Substitutions in a minibinder against a SixA phosphatase family protein

The target was a SixA phosphatase family protein from an unclassified Microbacterium.

Target sequence: MIELTIARHADAAWGSATQTDHDRPLSAKGRRDAARMATVLQEQSPHACRVICSTAVRARDTAAVYAHALGVALEEDERLYGAEPDALLAVAEGSGTDRILLVAHDPGLSSLAFALTGTVTGMPTAAILHLQWASATWAQALGRSPDSWSFDHPSR

Starting binder sequence: MSEEERRRERRRKHYEFMRWAIRDALRRFLRFKREGAADSGFLIRMRLLLRHMRRFTRNNGLPEPEERELLRKIERILELVDEVDRRRNQ

Computed backbone of the complex, before any changes:
């Protein structure tokens, strides 16, 4: 069983004129949404072996809530900051595990979500897409449509 | 809103997103080509994702002119990917 869970970081605050995009923190809404979606994640993807996030503060802080809820160490990977579908897949394929959660950004997440499902046409902040293949390897899984998937996001 | 209006709106949004996704794929490919990247897996993954999009375009119930338009664009990008692949292997 190959399982890919991709999650967009929760809502971020607008920082000061001197704060870089990389360092924008979660908003109060984003922190609440992350906590809520951590519960959804425990119900749908309780078996993720690794949680890997973008180095951006908003992604790391979102992923920290998720990793804690799943009882898994949080890992950061620079390739996920502003990652496009290729980089997202490269991290997943190279992870050494069959079950991974990636926390990253749009528009790469929305592009990948659509390419894999043909149905999901956007990933709002804090959205989670969980994909499953009854395949032995990433190469086999990614070469065909997922056997099942679920998509969840906070109501706005 | 009526069921038919919801269906039309959903189809329109889906079509617009497909166009965006194809344009995004082309943008990513052209950047890869320009930068001369060493990532050997990029062409494999790009081809894989384009094939997924081609499959969805064929099975999406679009009016024939729109389907042909999108498929032509996807096929063109696949041809460009193949051309780069050939040149790198010569």
């Amino acid at each position: 069983m190959i399982e890919l869970t991709i999650a967009r970081h929760a809502d971020a605050a607008w920082g000061s004129a001197t704060q870089t995009d990389h360092d924008r923190p979660l908003s109060a809404k984003g922190r609440r949404d992350a906590a809520r979606m951590a519960t959804v994640l425990q119900e749908q993807s309780p078996h993720a072996c690794r949680v890997i996030c973008s180095t951006a503060v908003r992604a790391r802080d979102t992923a920290a809530v998720y990793a804690h809820a799943l009882g898994v160490a949080l890992e950061e990977d620079e390739r996920l900051y502003g990652a496009e579908p290729d980089a997202l897949l490269a991290v997943a394929e190279g992870s050494g595990t069959d079950r991974i959660l990636l926390v990253a950004h749009d528009p790469g997440l929305s592009s990948l979500a659509f390419a894999l499902t043909g149905t999901v046409t956007g990933m709002p902040t804090a959205a989670i897409l969980h994909l499953q293949w009854a395949s032995a390897t990433w190469a086999q899984a990614l070469g065909r449509s997922p056997d099942s998937w679920s998509f969840d996001h906070p109501s706005r | 809103m009526s069921e038919e209006e919801r269906r039309r709106e959903r189809r329109r949004k889906h079509y617009e997103f497909m166009r965006w996704a194809i344009r995004d794929a082309l943008r990513r490919f052209l950047r890869f080509k320009r930068e001369g990247a060493a990532d050997s897996g990029f062409l494999i993954r790009m081809r894989l994702l384009l094939r997924h999009m081609r499959r969805f375009t064929r099975n999406n119930g679009l009016p024939e002119p729109e389907e042909r338009e999108l498929l032509r664009k996807i096929e063109r990008i696949l041809e460009l990917v193949d051309e780069v692949d050939r040149r790198r292997n010569q």

All structures and verdicts on binding here came from prediction, not measurement.

The first variant combined D39G, in a binder loop, with F56E, in the binder's second helix, and was predicted to be very harmful. D39 had sat near the like-charged target D86, while F56 had rested against target L116, T117 and G118. The variant had no reliable placement on the target. Turning a packing ring into a charged group may have outweighed any relief from repulsion, but the two effects could not be separated. The starting design remained the running best.

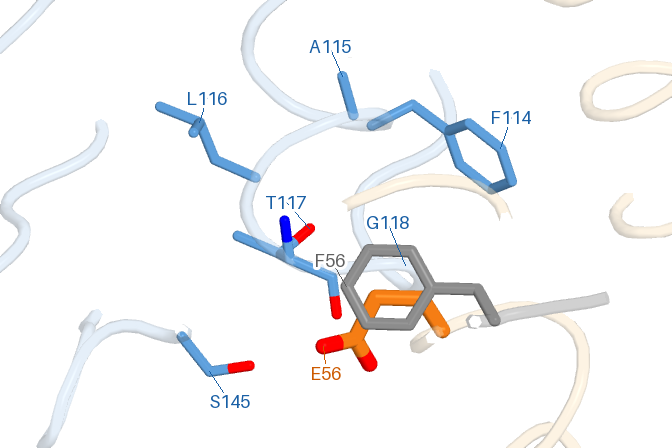
F56E with the old side chain in gray, the new one in orange, and target residues, including L116, T117 and G118, in blue. Here and below, any dashes link polar atoms that lie close in one sampled model; the text follows the consensus of the predictions, so the two can differ.

L62I, in a binder loop, was predicted to be very helpful. Neither side chain made steady contact with the target, yet the binder shifted. Its R28 gained a salt bridge to target D86, and its I44 and L48 gained packing against target G143 and R144, respectively. Binder H14 let go of target F114 and G118, and binder F17 left target S110. The contacts did not explain how this small change in branching moved the binder. The variant became the running best, carrying L62I forward.

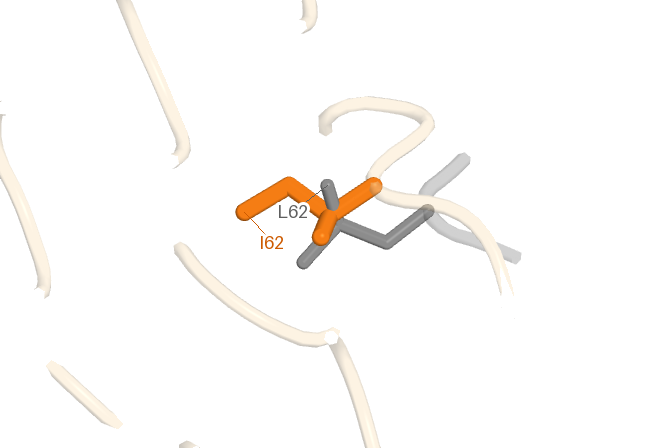
L62I, with the old binder laid onto the new pose and no target residue near enough to draw.

F17V, in the first helix, was predicted to be strongly harmful. The phenylalanine had lain against target F114 and T121, and with valine no dependable complex emerged. Valine is also hydrophobic, but it was probably too short to fill the ring's place, and its early branching suits a helix less well.

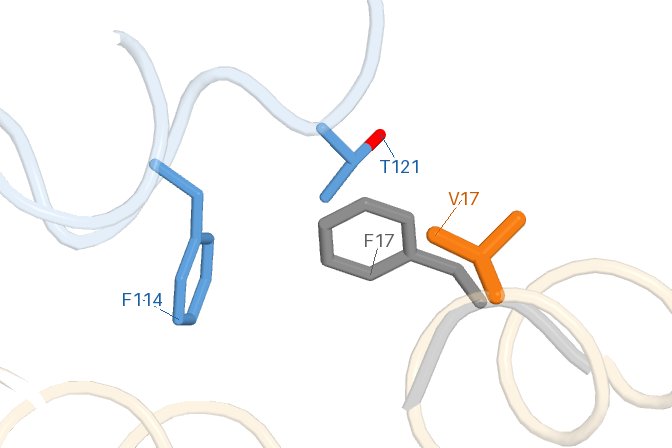
F17V laid onto the earlier design's pose, beside target F114 and T121.

In the second helix, F42Q was predicted to be harmful. F42 had packed against target D86, whereas glutamine only grazed it, and the salt bridge from binder R28 to that aspartate disappeared. The neutral amide seems to have given up the ring's contact without offering the acidic group much in return.

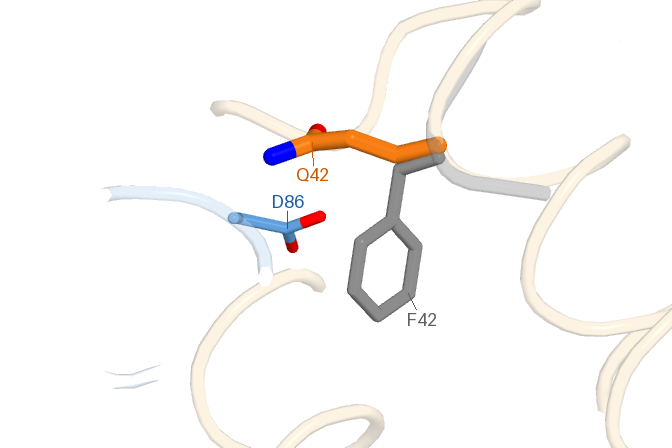
F42Q next to target D86.

The substitution F17Q was predicted to be very harmful. In place of the ring's contacts with target F114 and T121, there was no trustworthy bound arrangement. Glutamine reaches farther than valine but is polar and flexible, so the two results together suggested that this site called for a broad nonpolar face.

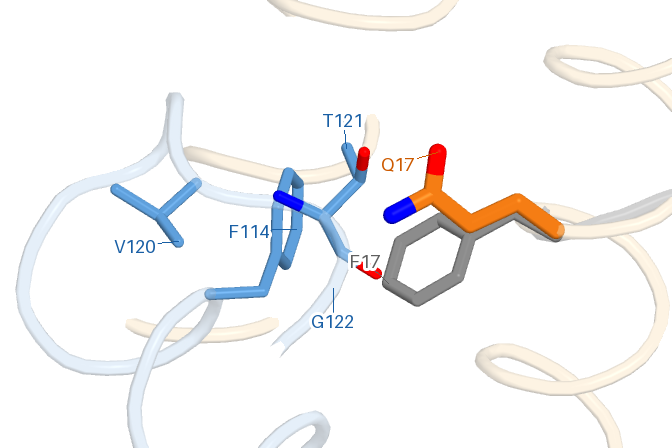
F17Q overlaid on the earlier pose, with target F114, V120, T121 and G122.

Together, H52Y and F56M in the second helix were predicted to be highly harmful. In the running best, binder H52 touched target F114 and G118 and hydrogen bonded to the backbone of target A115 and G118, while binder F56 met target F114 and T121. The variant could not be placed with confidence. Tyrosine may have been too bulky to reproduce those bonds, or methionine a poor stand-in for a flat ring; either could have been responsible.

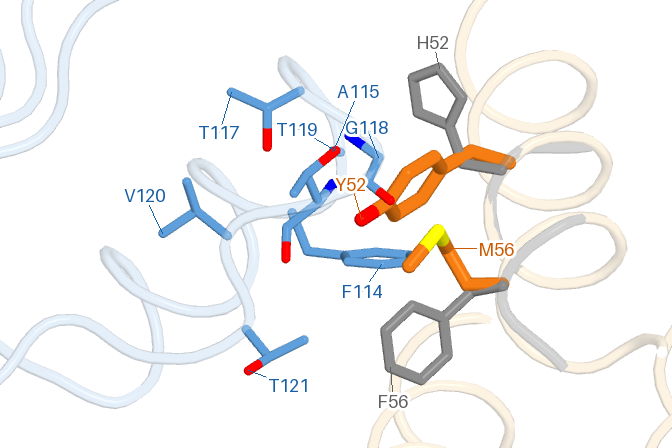
H52Y and F56M overlaid on the earlier pose, with target residues including F114, A115, G118 and T121.

W20Q, in the first helix, was predicted to be harmless, leaving things about level. Tryptophan had covered target P107 and S111, and glutamine found no lasting partner. Binder D24 also lost its hydrogen bond to target S111 and binder M18 its contact with target F114, while binder H52 picked up target T117. The lost contacts apparently mattered little, a reminder that a large interface residue need not be an essential one. With no clear gain, the running best kept W20.

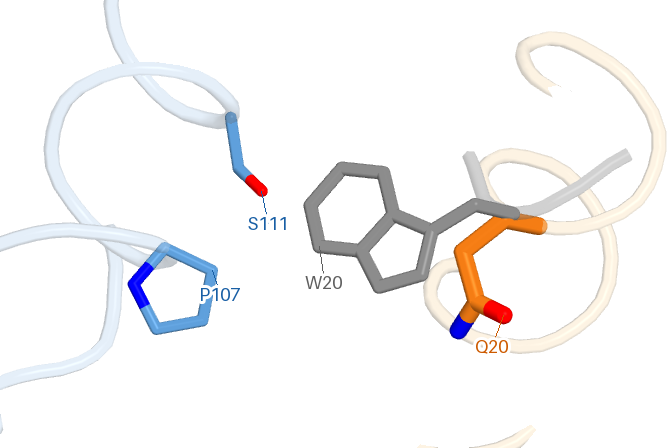
W20Q beside target P107 and S111.

A variant pairing D24N in the first helix with R45Q in the second was predicted to be very harmful. D24 had hydrogen bonded to target S111, and R45 had formed a salt bridge with target D86 while leaning on target L89. With both charges removed, no credible pose remained. Since W20Q had shed the D24 bond without evident cost, the arginine was the likelier cause, though this pair could not establish that.

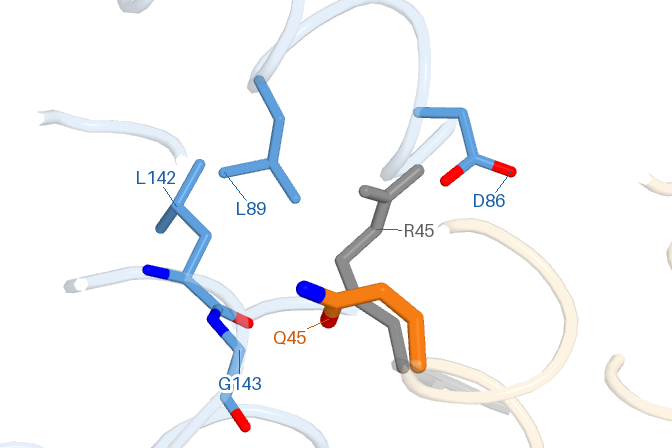
R45Q overlaid on the earlier pose, with target D86, L89, L142 and G143.

M53F, in the second helix, was predicted to be severely harmful. Methionine had nestled against target F114, and the phenylalanine variant had no reliable docking position. Several binder side chains already surrounded that target ring, so a flexible chain may have fitted where a rigid, wider one could not.

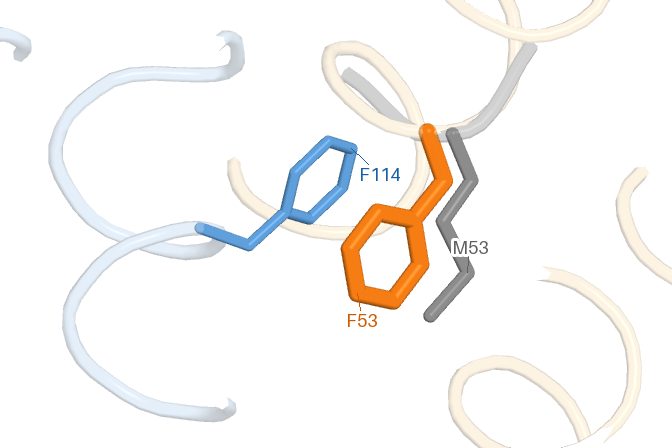
M53F overlaid on the earlier pose, next to target F114.

The combination of F42R and H52K, both in the second helix, was predicted to be helpful. R42 formed a salt bridge with target D86, where phenylalanine had only packed, although binder R28 lost its own bridge there. K52 ran along target F114, A115, L116, T117 and G118, a longer stretch than histidine had touched. It kept the hydrogen bond to the target's A115 backbone, lost the one to G118 and added one to S145. Charge pairing and longer reach were both plausible benefits, and neither could take sole credit. Both substitutions joined L62I in the running best.

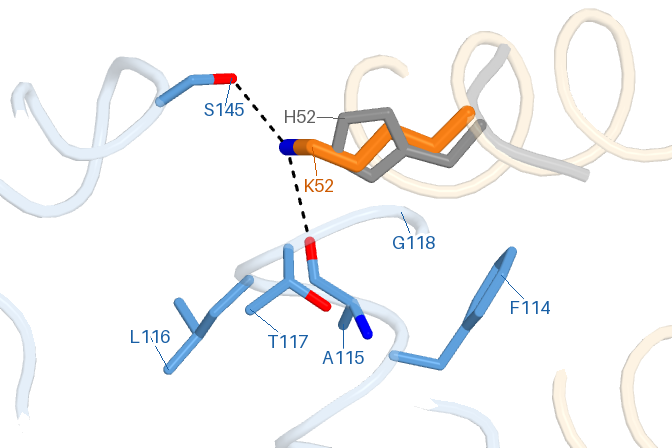
H52K along target F114 through G118, with target S145.

H14Y, in the first helix, was predicted to be harmless but brought no real gain. Histidine had no stable contact with the target in the running best, while tyrosine reached target T121. An extra touch at the margin of the interface seemingly added little, and H14 stayed.

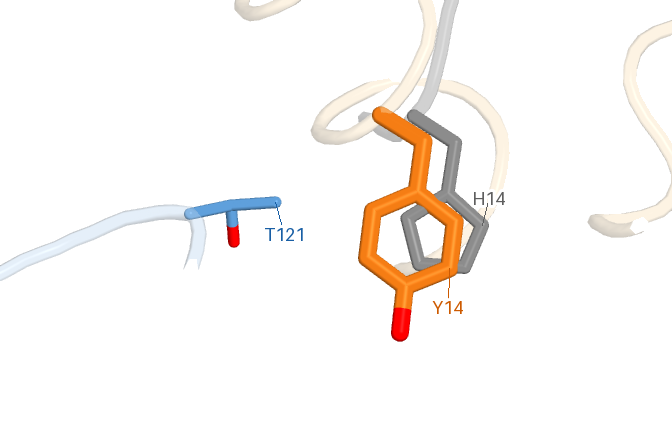
H14Y beside target T121.

F17Y was predicted to be very harmful. Tyrosine preserved the packing against target F114 and T121 and even added a hydrogen bond to the backbone of target S110, while binder K52 lost touch with target T117. Those changes did not readily explain so large a drop. One possibility was that the hydroxyl cost more to accommodate than its bond repaid, which would fit a preference for a large, wholly nonpolar side chain here.

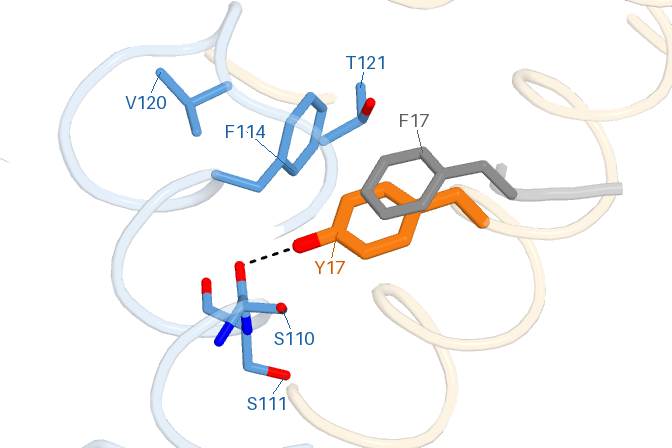
F17Y among target S110, S111, F114, V120 and T121.

Back in the second helix, R45F was predicted to be strongly harmful. Arginine had bridged to target D86 and lain against target L89 and L142. Phenylalanine packed against target P85, L89 and A115 but could not pair with a charge. Binder W20 lost target P107, and binder K52 lost its bond to the backbone of target A115. A new salt bridge from binder R31 to target D86 evidently did not compensate.

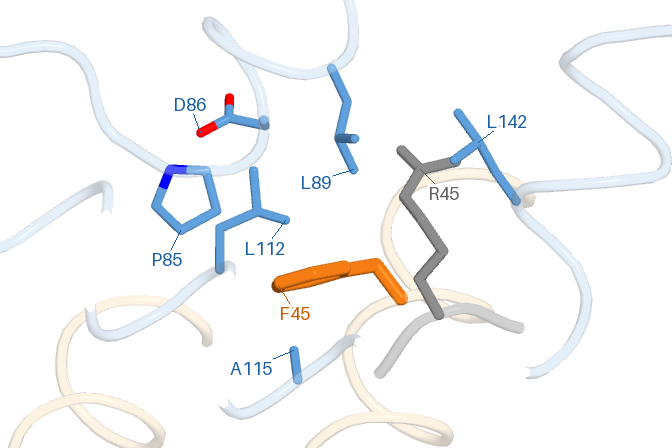
R45F with target residues including P85, D86, L89, A115 and L142.

R45I was also predicted to be very harmful. Isoleucine retained the contacts with target L89 and L142 but gave up the salt bridge. Elsewhere, binder M18, W20 and L48 lost target F114, S111 and R144, respectively, while binder R31 bridged to target D86 and binder K52 bonded to the backbone of target L116. Every replacement tried at position 45 had removed its positive charge, suggesting that nonpolar packing alone was not enough there.

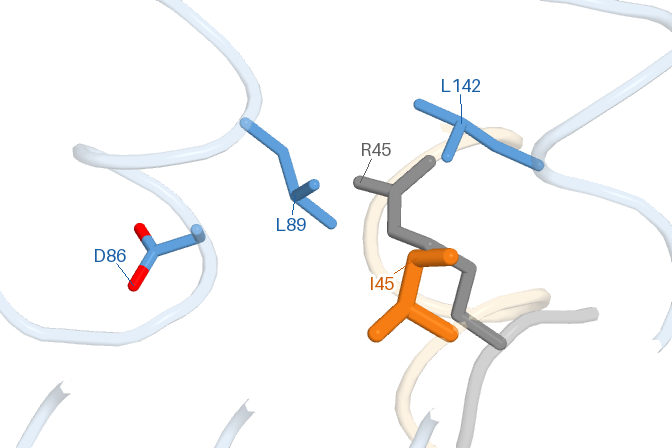
R45I beside target D86, L89 and L142.

The K52A variant was predicted to be highly harmful. Of lysine's contacts along target F114 through G118, alanine kept only F114, and the hydrogen bonds to target A115 and S145 were gone. This pointed to the value of a long chain with a hydrogen-bonding tip, although it did not show how much of the earlier gain over histidine had come from lysine.

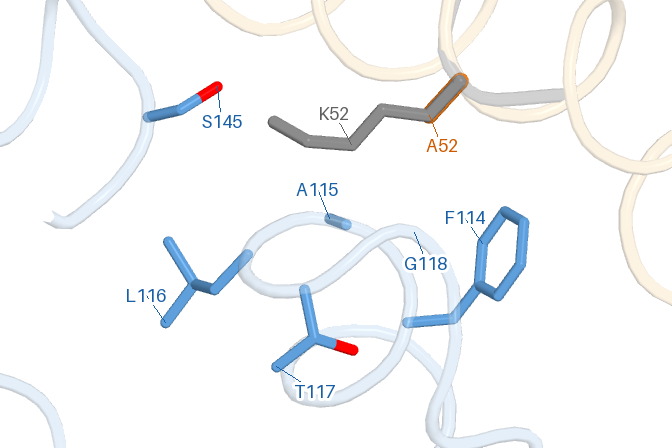
K52A with target F114 through G118 and S145.

F17Y combined with L49P, in the second helix, was predicted to be severely harmful. F17 had contacted target F114 and T121, and L49 had sat against target F114 and A115. No convincing complex was found for the variant. Proline lacks the backbone hydrogen that a helix relies on and may have distorted this one, but F17Y had been very harmful alone, so proline's share was unknown.

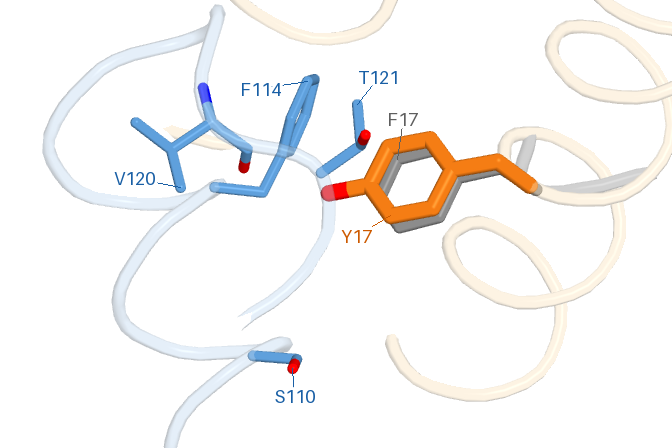
F17Y overlaid on the earlier pose, with target S110, F114, V120 and T121.

R27K in the first helix, together with M53R in the second, was predicted to be very harmful. R27 had made a salt bridge with target E84, and M53 had touched target F114; afterward, the binder's position was uncertain. R27K preserved the charge, whereas M53R brought one into a nonpolar cluster. That made M53R the more plausible cause, though it was not tested alone.

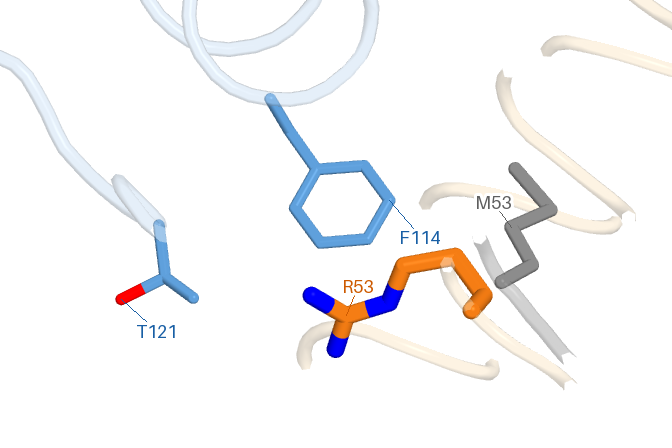
M53R overlaid on the earlier pose, beside target F114 and T121.

The best design overall carried F42R, H52K and L62I. It was predicted to be far better than the start, and its modelled interface was a confident one.

Final binder sequence: MSEEERRRERRRKHYEFMRWAIRDALRRFLRFKREGAADSGRLIRMRLLLRKMRRFTRNNGIPEPEERELLRKIERILELVDEVDRRRNQ

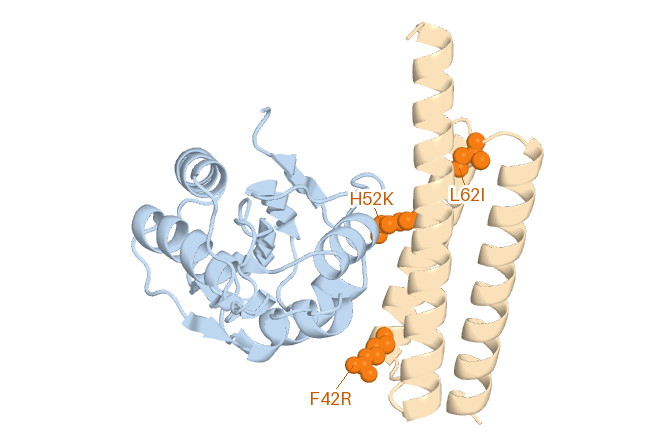
The final complex, with the target in pale blue, the binder in pale orange, and the side chains from F42R, H52K and L62I as orange spheres.

The predictions favored a binder that surrounded target F114 with nonpolar side chains, here F17, M18, L49, M53 and F56. Fit mattered as well as greasiness: position 17 preferred phenylalanine to valine, glutamine and even tyrosine, while position 53 preferred flexible methionine to phenylalanine. Alongside that cluster, they favored a long hydrogen-bond donor at position 52, with lysine reaching the target's A115 backbone and S145.

They also favored positive charge facing target D86, most clearly arginine at binder position 45 and, in combination with K52, arginine at 42. Isoleucine was preferred at loop position 62 despite making no steady contact, while positions 14 and 20 each tolerated the one change tried. The changes to avoid, by these predictions, were shrinking F17 or making it more polar, putting a ring at 53, trimming K52 to alanine, and removing the charge of R45.